The target was a DUF2493 domain-containing protein from unclassified Caudoviricetes.

Target sequence: MIALVTGGREYRDRRELYGVLDKLHAERSFKFLVHGGARGADRMAHKWAKERGVQPVAMEALWDTEGDPAGTNRNLRMYEFAKPELIIAFSGGRGTANMMKVGYDAKRAGDPVEIIDVEDLSYA

Starting antibody Fv, with the heavy chain (HC) and light chain (LC) each numbered sequentially: VH: EVQLVQSGAEVKKPGSSVKVSCKASGYTFRSYFISWVRQAPGQGLEWMGEIISSPVILYYAQKFQGRVTITADESTSTAYMELSSLRSEDTAVYYCARVPKKTLVMDYWGQGTLVTVSS VL: NFMLTQPHSVSESPGKTVTISCTRSSGSISSNYVQWYQQRPGSAPTTVIYRNNERPSGVPDRFSGSIDSSSNSASLTISGLKTEDEADYYCQSADRENLAFVFGGGTKLTVL

Here is the predicted structure of the unmutated complex.
């Protein structure tokens, strides 16, 4: 299974991220973990993947060449490249919301992608 | 029990705006989309758009782009649809409906709100 | 940007079987799930079939849905017709290009 992680640059809750990823990996058996290569949730997920023997894949935005839309453009490229079966969203800002929208757009178009908002898990 | 309770009927003049509310209960509001569908008298169903509140994700039908604004207030579990620059052709019953994230299929509907645009 | 075409009306006697068609004008009917909604006069719609052939809790098993890829259509079949089945029926699918929901024009079922 290919999983994609998104979340805020200021995300710091290592216990939550490791707990969620450990549980989902035990249920789903991740082979690759794709992320945007930013600080915060992305960096934590990268470290988690290395520690668990899951292949991390960082896909950074092209800020220098694309400017303000670089994050949105990278999110589209990241989805198209990875074709993830699962998108896991940790708490974040506009970039996280955009990645979730990319996932829901694809799901509405017929892709078999599941989007998990980690904040929904705390209400369950 | 899941319920969607809509605001009451309205009579509007051409060129004005209307804002219809849809109060949800019996489920976790932020975890579902709310869709808006209208039905002109004697006509079929027409999808207008939908929202989920956390994070805010919006979809609009192209026909209504620029005239419709869909919002949600998570603290009151209420979605809103505002239609501006009203015309007589906008006379319809307006429905809200809940849409689960997993299925993307409307499963519970509000009772409908009649909006009459008198010319 | 496609249309879903339904017959304007169908009629059948109590106890008989009726089938309502829903034909997609462009692209494959199989690319997105088809839903079916029942609307009785003066009431909000209710879901009777979702994801092509699944029934919500409380919908009798005499309601069934199917897909026919060769005619590019979906069908709602109601067996053992009852007078309470008299309603308008709408099919619905998703438009992948515009990220929109599309309803068929509706079919008035009369039970005579």
């Amino acid at each position: 299974m290919i999983a994609l992680v998104t979340g805020g640059r200021e995300y710091r809750d290592r216990r939550e991220l490791y707990g969620v990823l450990d549980k989902l990996h035990a249920e789903r058996s991740f082979k690759f973990l794709v992320h945007g290569g930013a600080r915060g949730a992305d960096r934590m997920a990268h470290k988690w993947a290395k520690e668990r023997g899951v292949q991390p894949v960082a896909m950074e935005a092209l800020w220098d060449t694309e400017g303000d839309p670089a994050g949105t453009n990278r999110n589209l490229r990241m989805y198209e490249f990875a074709k993830p079966e699962l998108i896991i969203a940790f708490s974040g800002g506009r970039g996280t919301a955009n990645m979730m929208k990319v996932g829901y757009d694809a799901k509405r178009a017929g892709d078999p992608v599941e989007i998990i908002d980690v904040e929904d898990l705390s209400y369950a | 029990e899941v319920q969607l309770v809509q605001s009451g009927a309205e009579v509007k003049k051409p060129g004005s705006s209307v804002k219809v509310s849809c109060k949800a209960s019996g489920y976790t509001f932020r975890s579902y989309f709310i869709s808006w569908v209208r039905q002109a008298p004697g006509q079929g169903l027409e999808w207008m758009g939908e929202i989920i509140s956390s994070p805010v994700i919006l979809y609009y039908a192209q026909k209504f782009q620029g005239r419709v604004t869909i919002t949600a207030d998570e603290s009151t579990s209420t979605a809103y649809m505002e239609l501006s620059s009203l015309r007589s052709e906008d006379t319809a019953v307006y429905y809200c409906a809940r849409v689960p994230k997993k299925t993307l299929v409307m499963d519970y509907w509000g009772q409908g709100t009649l909006v009459t645009v008198s010319s | 940007n496609f249309m879903l075409t339904q017959p304007h009306s169908v009629s059948e006697s109590p106890g008989k079987t009726v089938t309502i068609s829903c034909t997609r004008s462009s692209g494959s009917i199989s690319s997105n799930y088809v839903q079916w909604y029942q609307q009785r006069p003066g009431s909000a719609p209710t879901t009777v079939i979702y994801r092509n052939n699944e029934r919500p809790s409380g919908v009798p098993d005499r309601f069934s849905g199917s897909i026919d890829s060769s005619s590019n259509s979906a069908s709602l079949t109601i067996s053992g017709l009852k007078t309470e089945d008299e309603a308008d029926y709408y099919c619905q699918s998703a438009d992948r290009e515009n990220l929109a929901f599309v309803f068929g024009g509706g079919t008035k079922l009369t039970v005579l």

All structures and effects on binding described here came from computational prediction, not from laboratory measurement.

## Candidate 1: HC Leu104Gly

HC Leu104, in CDR-H3, rested against the target's Lys107 and Arg108. With glycine in its place, predicted binding was greatly reduced, and the starting design remained the incumbent.

The candidate could not be placed reliably on the target. Lysine and arginine have long nonpolar stems beneath their charged tips, and leucine probably had the reach and shape to cover them.

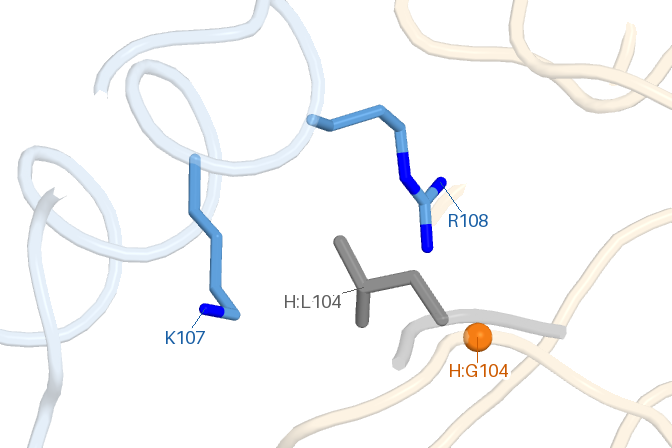
HC Leu104Gly beside target Lys107 and Arg108, with the old side chain in gray, the new residue in orange and target residues in blue. These views use one predicted model apiece and draw its polar contacts as dashes; the text follows the consensus of the predictions, so the two can differ.

## Candidate 2: HC Thr28Tyr

This replacement put a large aromatic side chain in CDR-H1, where HC Thr28 touched the target's Tyr123. Predicted binding was essentially unchanged, so threonine stayed.

The new tyrosine also lay against Tyr123, while HC Arg30 lost its contact with that residue. The larger ring may simply have traded one patch of contact for another.

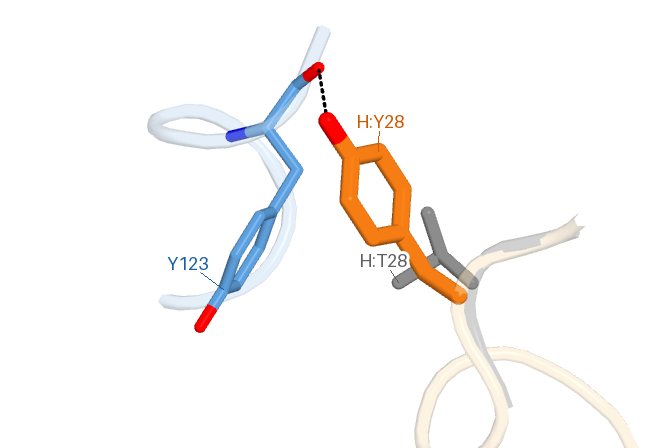
HC Thr28Tyr with target Tyr123.

## Candidate 3: LC Arg96Tyr

LC Arg96, in CDR-L3, sat against the target's Ala109. The tyrosine version came out behind in the prediction and was dropped.

Tyrosine still touched Ala109, so the contacts did not explain the loss. One possibility is that a flexible, positively charged side chain suited this spot at the end of a target helix better than a rigid, neutral one.

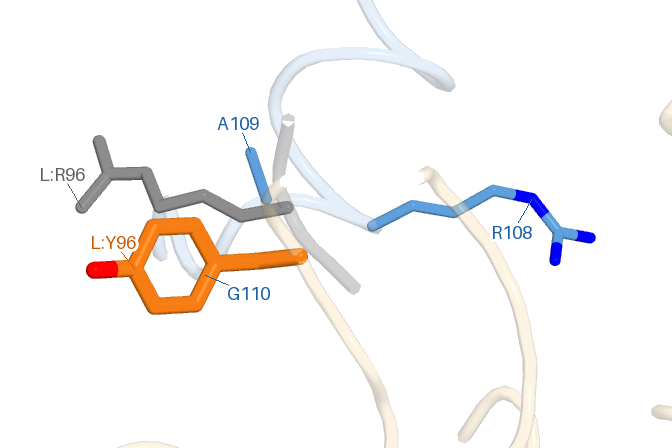
LC Arg96Tyr with target Arg108, Ala109 and Gly110.

## Candidate 4: LC Tyr33Gly

LC Tyr33, in CDR-L1, had no consistent contact with the target. Computed binding went up when it became glycine, and this candidate became the incumbent.

Glycine made no lasting contact either, and HC Arg30 no longer leaned on the target's Tyr123. Neither observation accounts for a gain. Removing the ring may have let neighboring loops settle differently, but that is a guess.

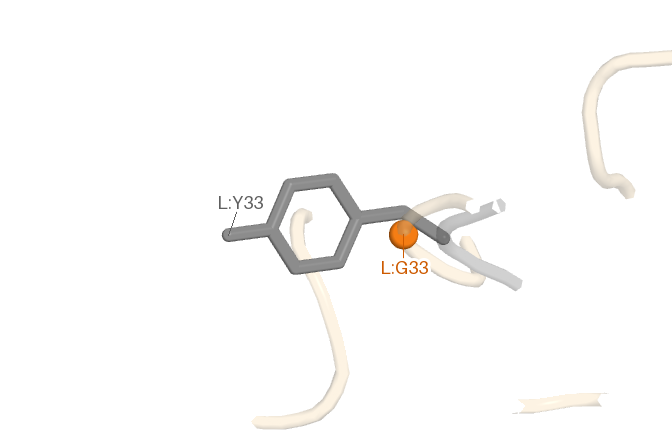
LC Tyr33Gly, with no target residue near enough to be shown.

## Candidate 5: LC Arg96Leu

In the new incumbent, LC Arg96 both touched the target's Ala109 and hydrogen-bonded to its backbone. Leucine here was predicted to impair binding severely, and arginine was retained.

No trustworthy bound arrangement emerged. Leucine is shorter, uncharged and unable to donate a side-chain hydrogen bond, which suggests that this position needed more than nonpolar contact with an alanine.

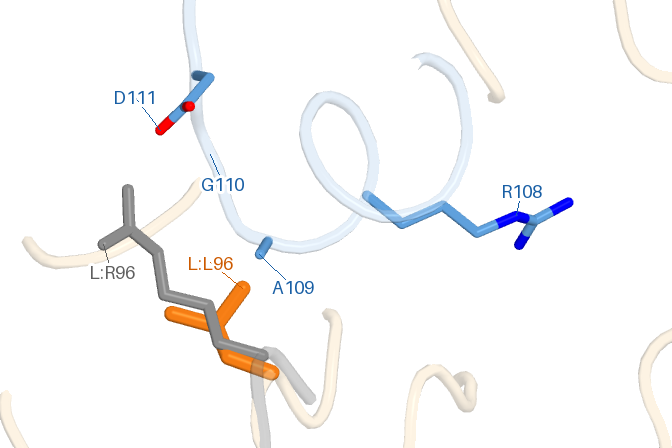
LC Arg96Leu near target Arg108, Ala109, Gly110 and Asp111.

## Candidate 6: HC Tyr59Lys

HC Tyr59, in CDR-H2, hydrogen-bonded to the target's Asp105 and lay against its Arg108. The lysine candidate was expected to be a far weaker binder than the incumbent and was set aside.

Its position on the target was too uncertain to assign contacts. Lysine could in principle pair with an aspartate, but here it probably removed a flat supporting surface from Arg108 and brought a like charge close to it.

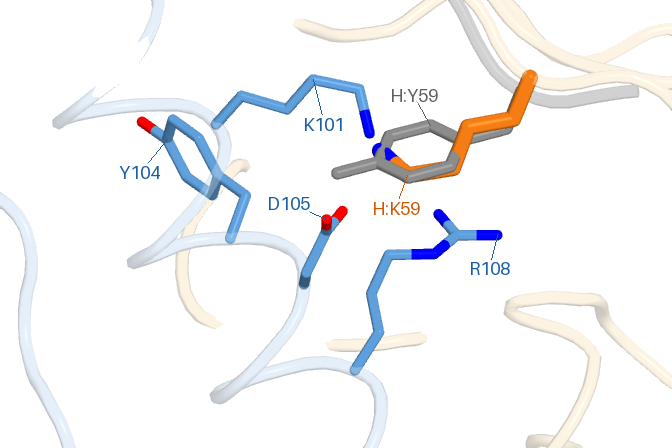
HC Tyr59Lys laid onto the incumbent's pose, with target Lys101, Tyr104, Asp105 and Arg108.

## Candidate 7: LC Arg96Tyr on the new background

Tyrosine was tried again at LC Arg96, now with LC Tyr33Gly present and the arginine both touching target Ala109 and bonding to its backbone. Predicted binding was again reduced, and the incumbent held.

The ring contacted the target's Arg108, Ala109 and Gly110, and HC Thr28 picked up a contact with target Tyr123, but the backbone hydrogen bond was gone. Broader packing apparently could not make up for arginine's charged, hydrogen-bonding tip.

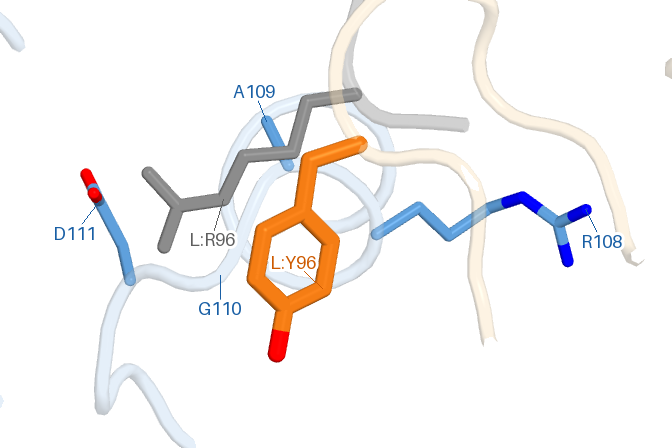
LC Arg96Tyr with target Arg108, Ala109, Gly110 and Asp111.

## Candidate 8: HC Phe33Gly

HC Phe33, in CDR-H1, rested its ring on the target's Tyr104. Computed binding went down with glycine, so the replacement was not kept.

Glycine had no stable contact with the target. HC Ile52 now touched Tyr104, while HC Lys101 lost a salt bridge to target Asp117. The isoleucine probably compensated only in part for the missing aromatic contact.

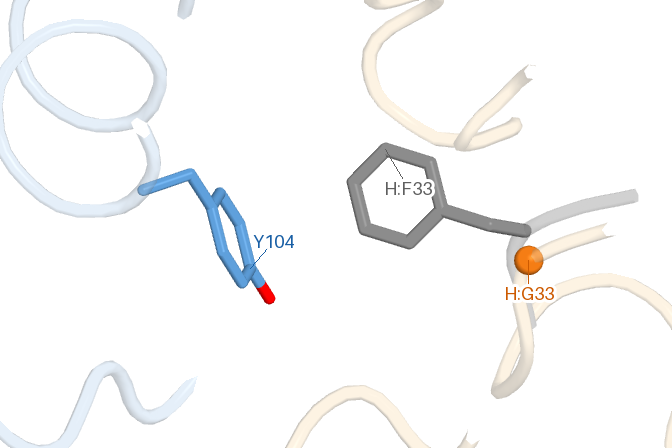
HC Phe33Gly beside target Tyr104.

## Candidate 9: HC Leu104Val

This replacement kept a hydrophobic side chain where HC Leu104 met the target's Lys107 and Arg108. The candidate came out far behind the incumbent in the prediction and was discarded.

Valine failed to hold contact with the target, and a new salt bridge from HC Lys102 to target Glu114 did not rescue the design. Valine is a carbon shorter and branches closer to the backbone. Together with the glycine result, this suggested that the position required reach as well as hydrophobicity.

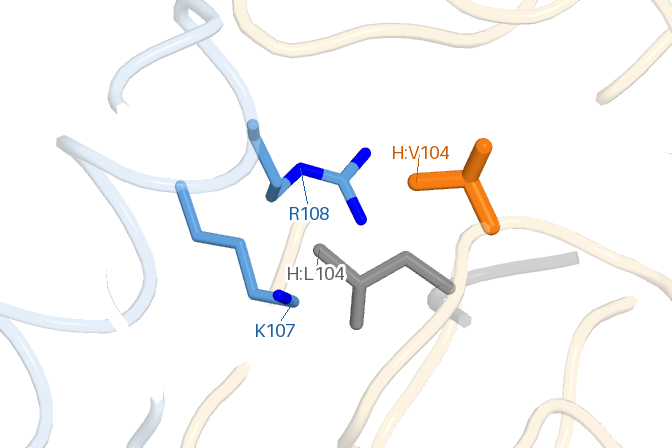
HC Leu104Val with target Lys107 and Arg108.

## Candidate 10: HC Phe33Tyr

Here a hydroxyl was added to HC Phe33, the ring lying against target Tyr104. Predicted binding was sharply reduced, a larger loss than with glycine, and phenylalanine stayed.

Tyrosine kept the Tyr104 contact, HC Ile52 joined it, and LC Arg96 gained a salt bridge to target Asp111. However, HC Leu104 came away from target Arg108, and HC Lys101 lost its salt bridge to target Asp117. The hydroxyl may have been hard to accommodate, shifting the interface at the expense of CDR-H3.

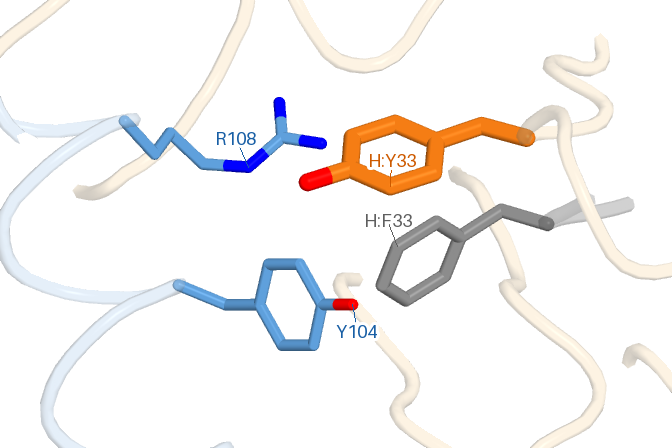
HC Phe33Tyr with target Tyr104 and Arg108.

## Candidate 11: HC Arg30Thr

In the incumbent, HC Arg30 of CDR-H1 lay along the target's Glu119 and formed a salt bridge with it. Computed binding went down steeply with threonine, and the candidate was rejected.

Threonine made no persistent target contact. This stretch of the target is acidic, with Asp117 and Asp120 nearby, and a short neutral side chain presumably lacked both the length and the charge to engage it.

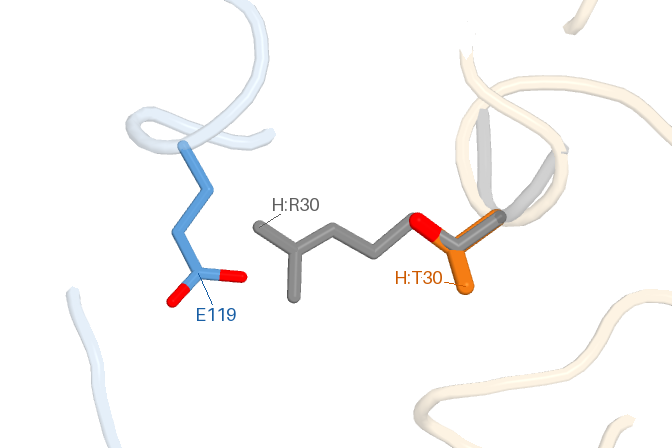
HC Arg30Thr beside target Glu119.

## Candidate 12: LC Asn98Thr

LC Asn98, in CDR-L3, had no regular partner on the target. Threonine was predicted to improve binding, and it joined LC Tyr33Gly in a new incumbent.

The new residue also stayed off the target, leaving no direct explanation. It sat between LC Arg96 and LC Leu99, both interface residues, so its branched side chain might have steadied the loop that presented them.

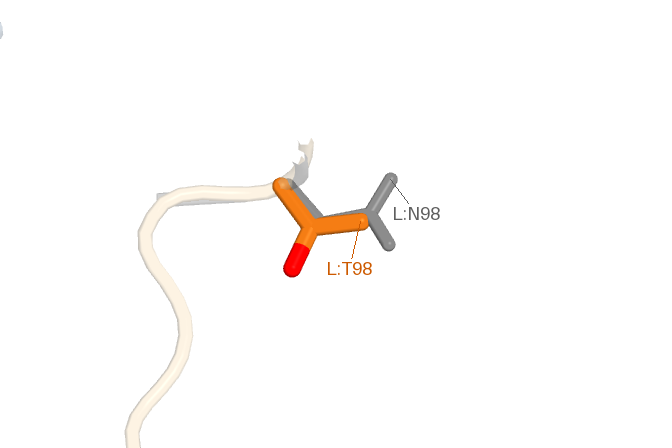
LC Asn98Thr, with no target residue close enough to appear.

## Candidate 13: HC Ile52Leu

HC Ile52, in CDR-H2, made no sustained target contact in the incumbent. The candidate carrying its isomer, leucine, was expected to be a stronger binder and took over as the incumbent.

Leucine just grazed the target's Tyr104. Moving the branch point outward may have improved the fit near that ring, although so light a contact is thin evidence for the cause.

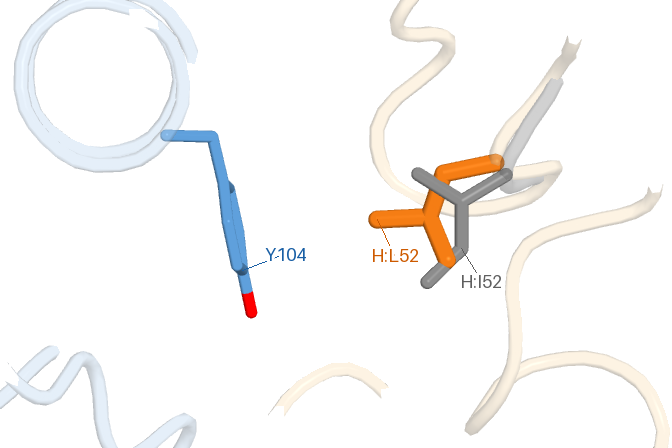
HC Ile52Leu with target Tyr104.

## Candidate 14: HC Glu50Tyr

HC Glu50, in CDR-H2, formed a salt bridge with the target's Arg108. Tyrosine at this position came out far behind in the prediction, leaving the incumbent in place.

The prediction did not settle on a credible complex. The replacement likely deprived Arg108 of its countercharge while pushing a bulky ring into an already crowded site.

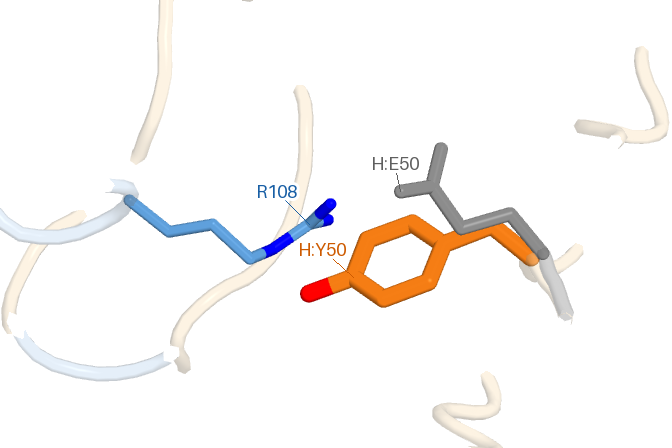
HC Glu50Tyr laid onto the incumbent's pose, with target Arg108.

## Candidate 15: LC Phe101Tyr

LC Phe101, in CDR-L3, also bordered the target's Arg108. With tyrosine there, predicted binding stayed about the same, and the replacement was not carried forward.

Tyrosine preserved the packing and added a hydrogen bond to Arg108. That bond may only have repaid the cost of taking the hydroxyl out of water.

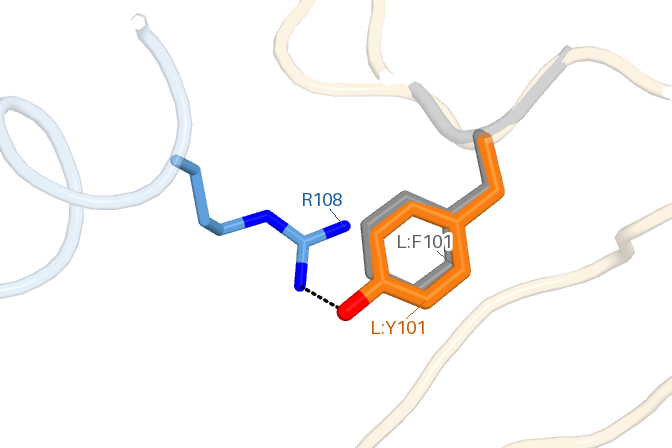
LC Phe101Tyr beside target Arg108.

## The best design and what the target favors

The best design was candidate 13, which combined HC Ile52Leu with LC Tyr33Gly/Asn98Thr. It came out far ahead of the starting design in the prediction, and its interface was modelled with confidence.

Final sequence: VH: EVQLVQSGAEVKKPGSSVKVSCKASGYTFRSYFISWVRQAPGQGLEWMGEILSSPVILYYAQKFQGRVTITADESTSTAYMELSSLRSEDTAVYYCARVPKKTLVMDYWGQGTLVTVSS VL: NFMLTQPHSVSESPGKTVTISCTRSSGSISSNGVQWYQQRPGSAPTTVIYRNNERPSGVPDRFSGSIDSSSNSASLTISGLKTEDEADYYCQSADRETLAFVFGGGTKLTVL

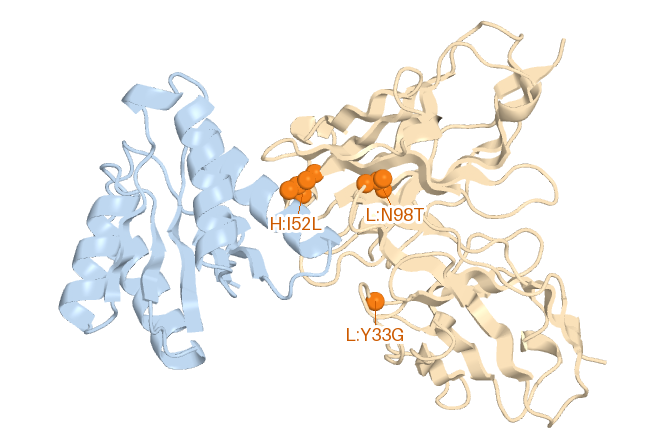
The final complex, with the target in pale blue, the binder in pale orange and the side chains that differ from the start as orange spheres.

The predictions favor a binder that surrounds the target's Arg108. That means an acidic partner at HC Glu50, aromatic surfaces at HC Tyr59 and LC Phe101, and a hydrophobic side chain at HC Leu104 long enough to meet Lys107 and Arg108. HC Tyr59 also bonds to target Asp105, whereas LC position 101 accepts phenylalanine or tyrosine about equally.

Beyond that center, they favor phenylalanine at HC position 33 against target Tyr104, with leucine nearby at HC position 52. Long, positive side chains are preferred at HC Arg30, facing the acidic patch around target Glu119, and at LC Arg96, beside target Ala109. Glycine at LC position 33 and threonine at LC position 98 are favored too, probably for indirect reasons.

The changes to avoid are shortening HC Leu104, removing the charges at HC Arg30, HC Glu50 or LC Arg96, putting lysine at HC Tyr59, and either removing or hydroxylating the ring of HC Phe33. Extra contacts alone were a poor guide in this series, where the predicted gains came from positions that touched the target lightly or not at all.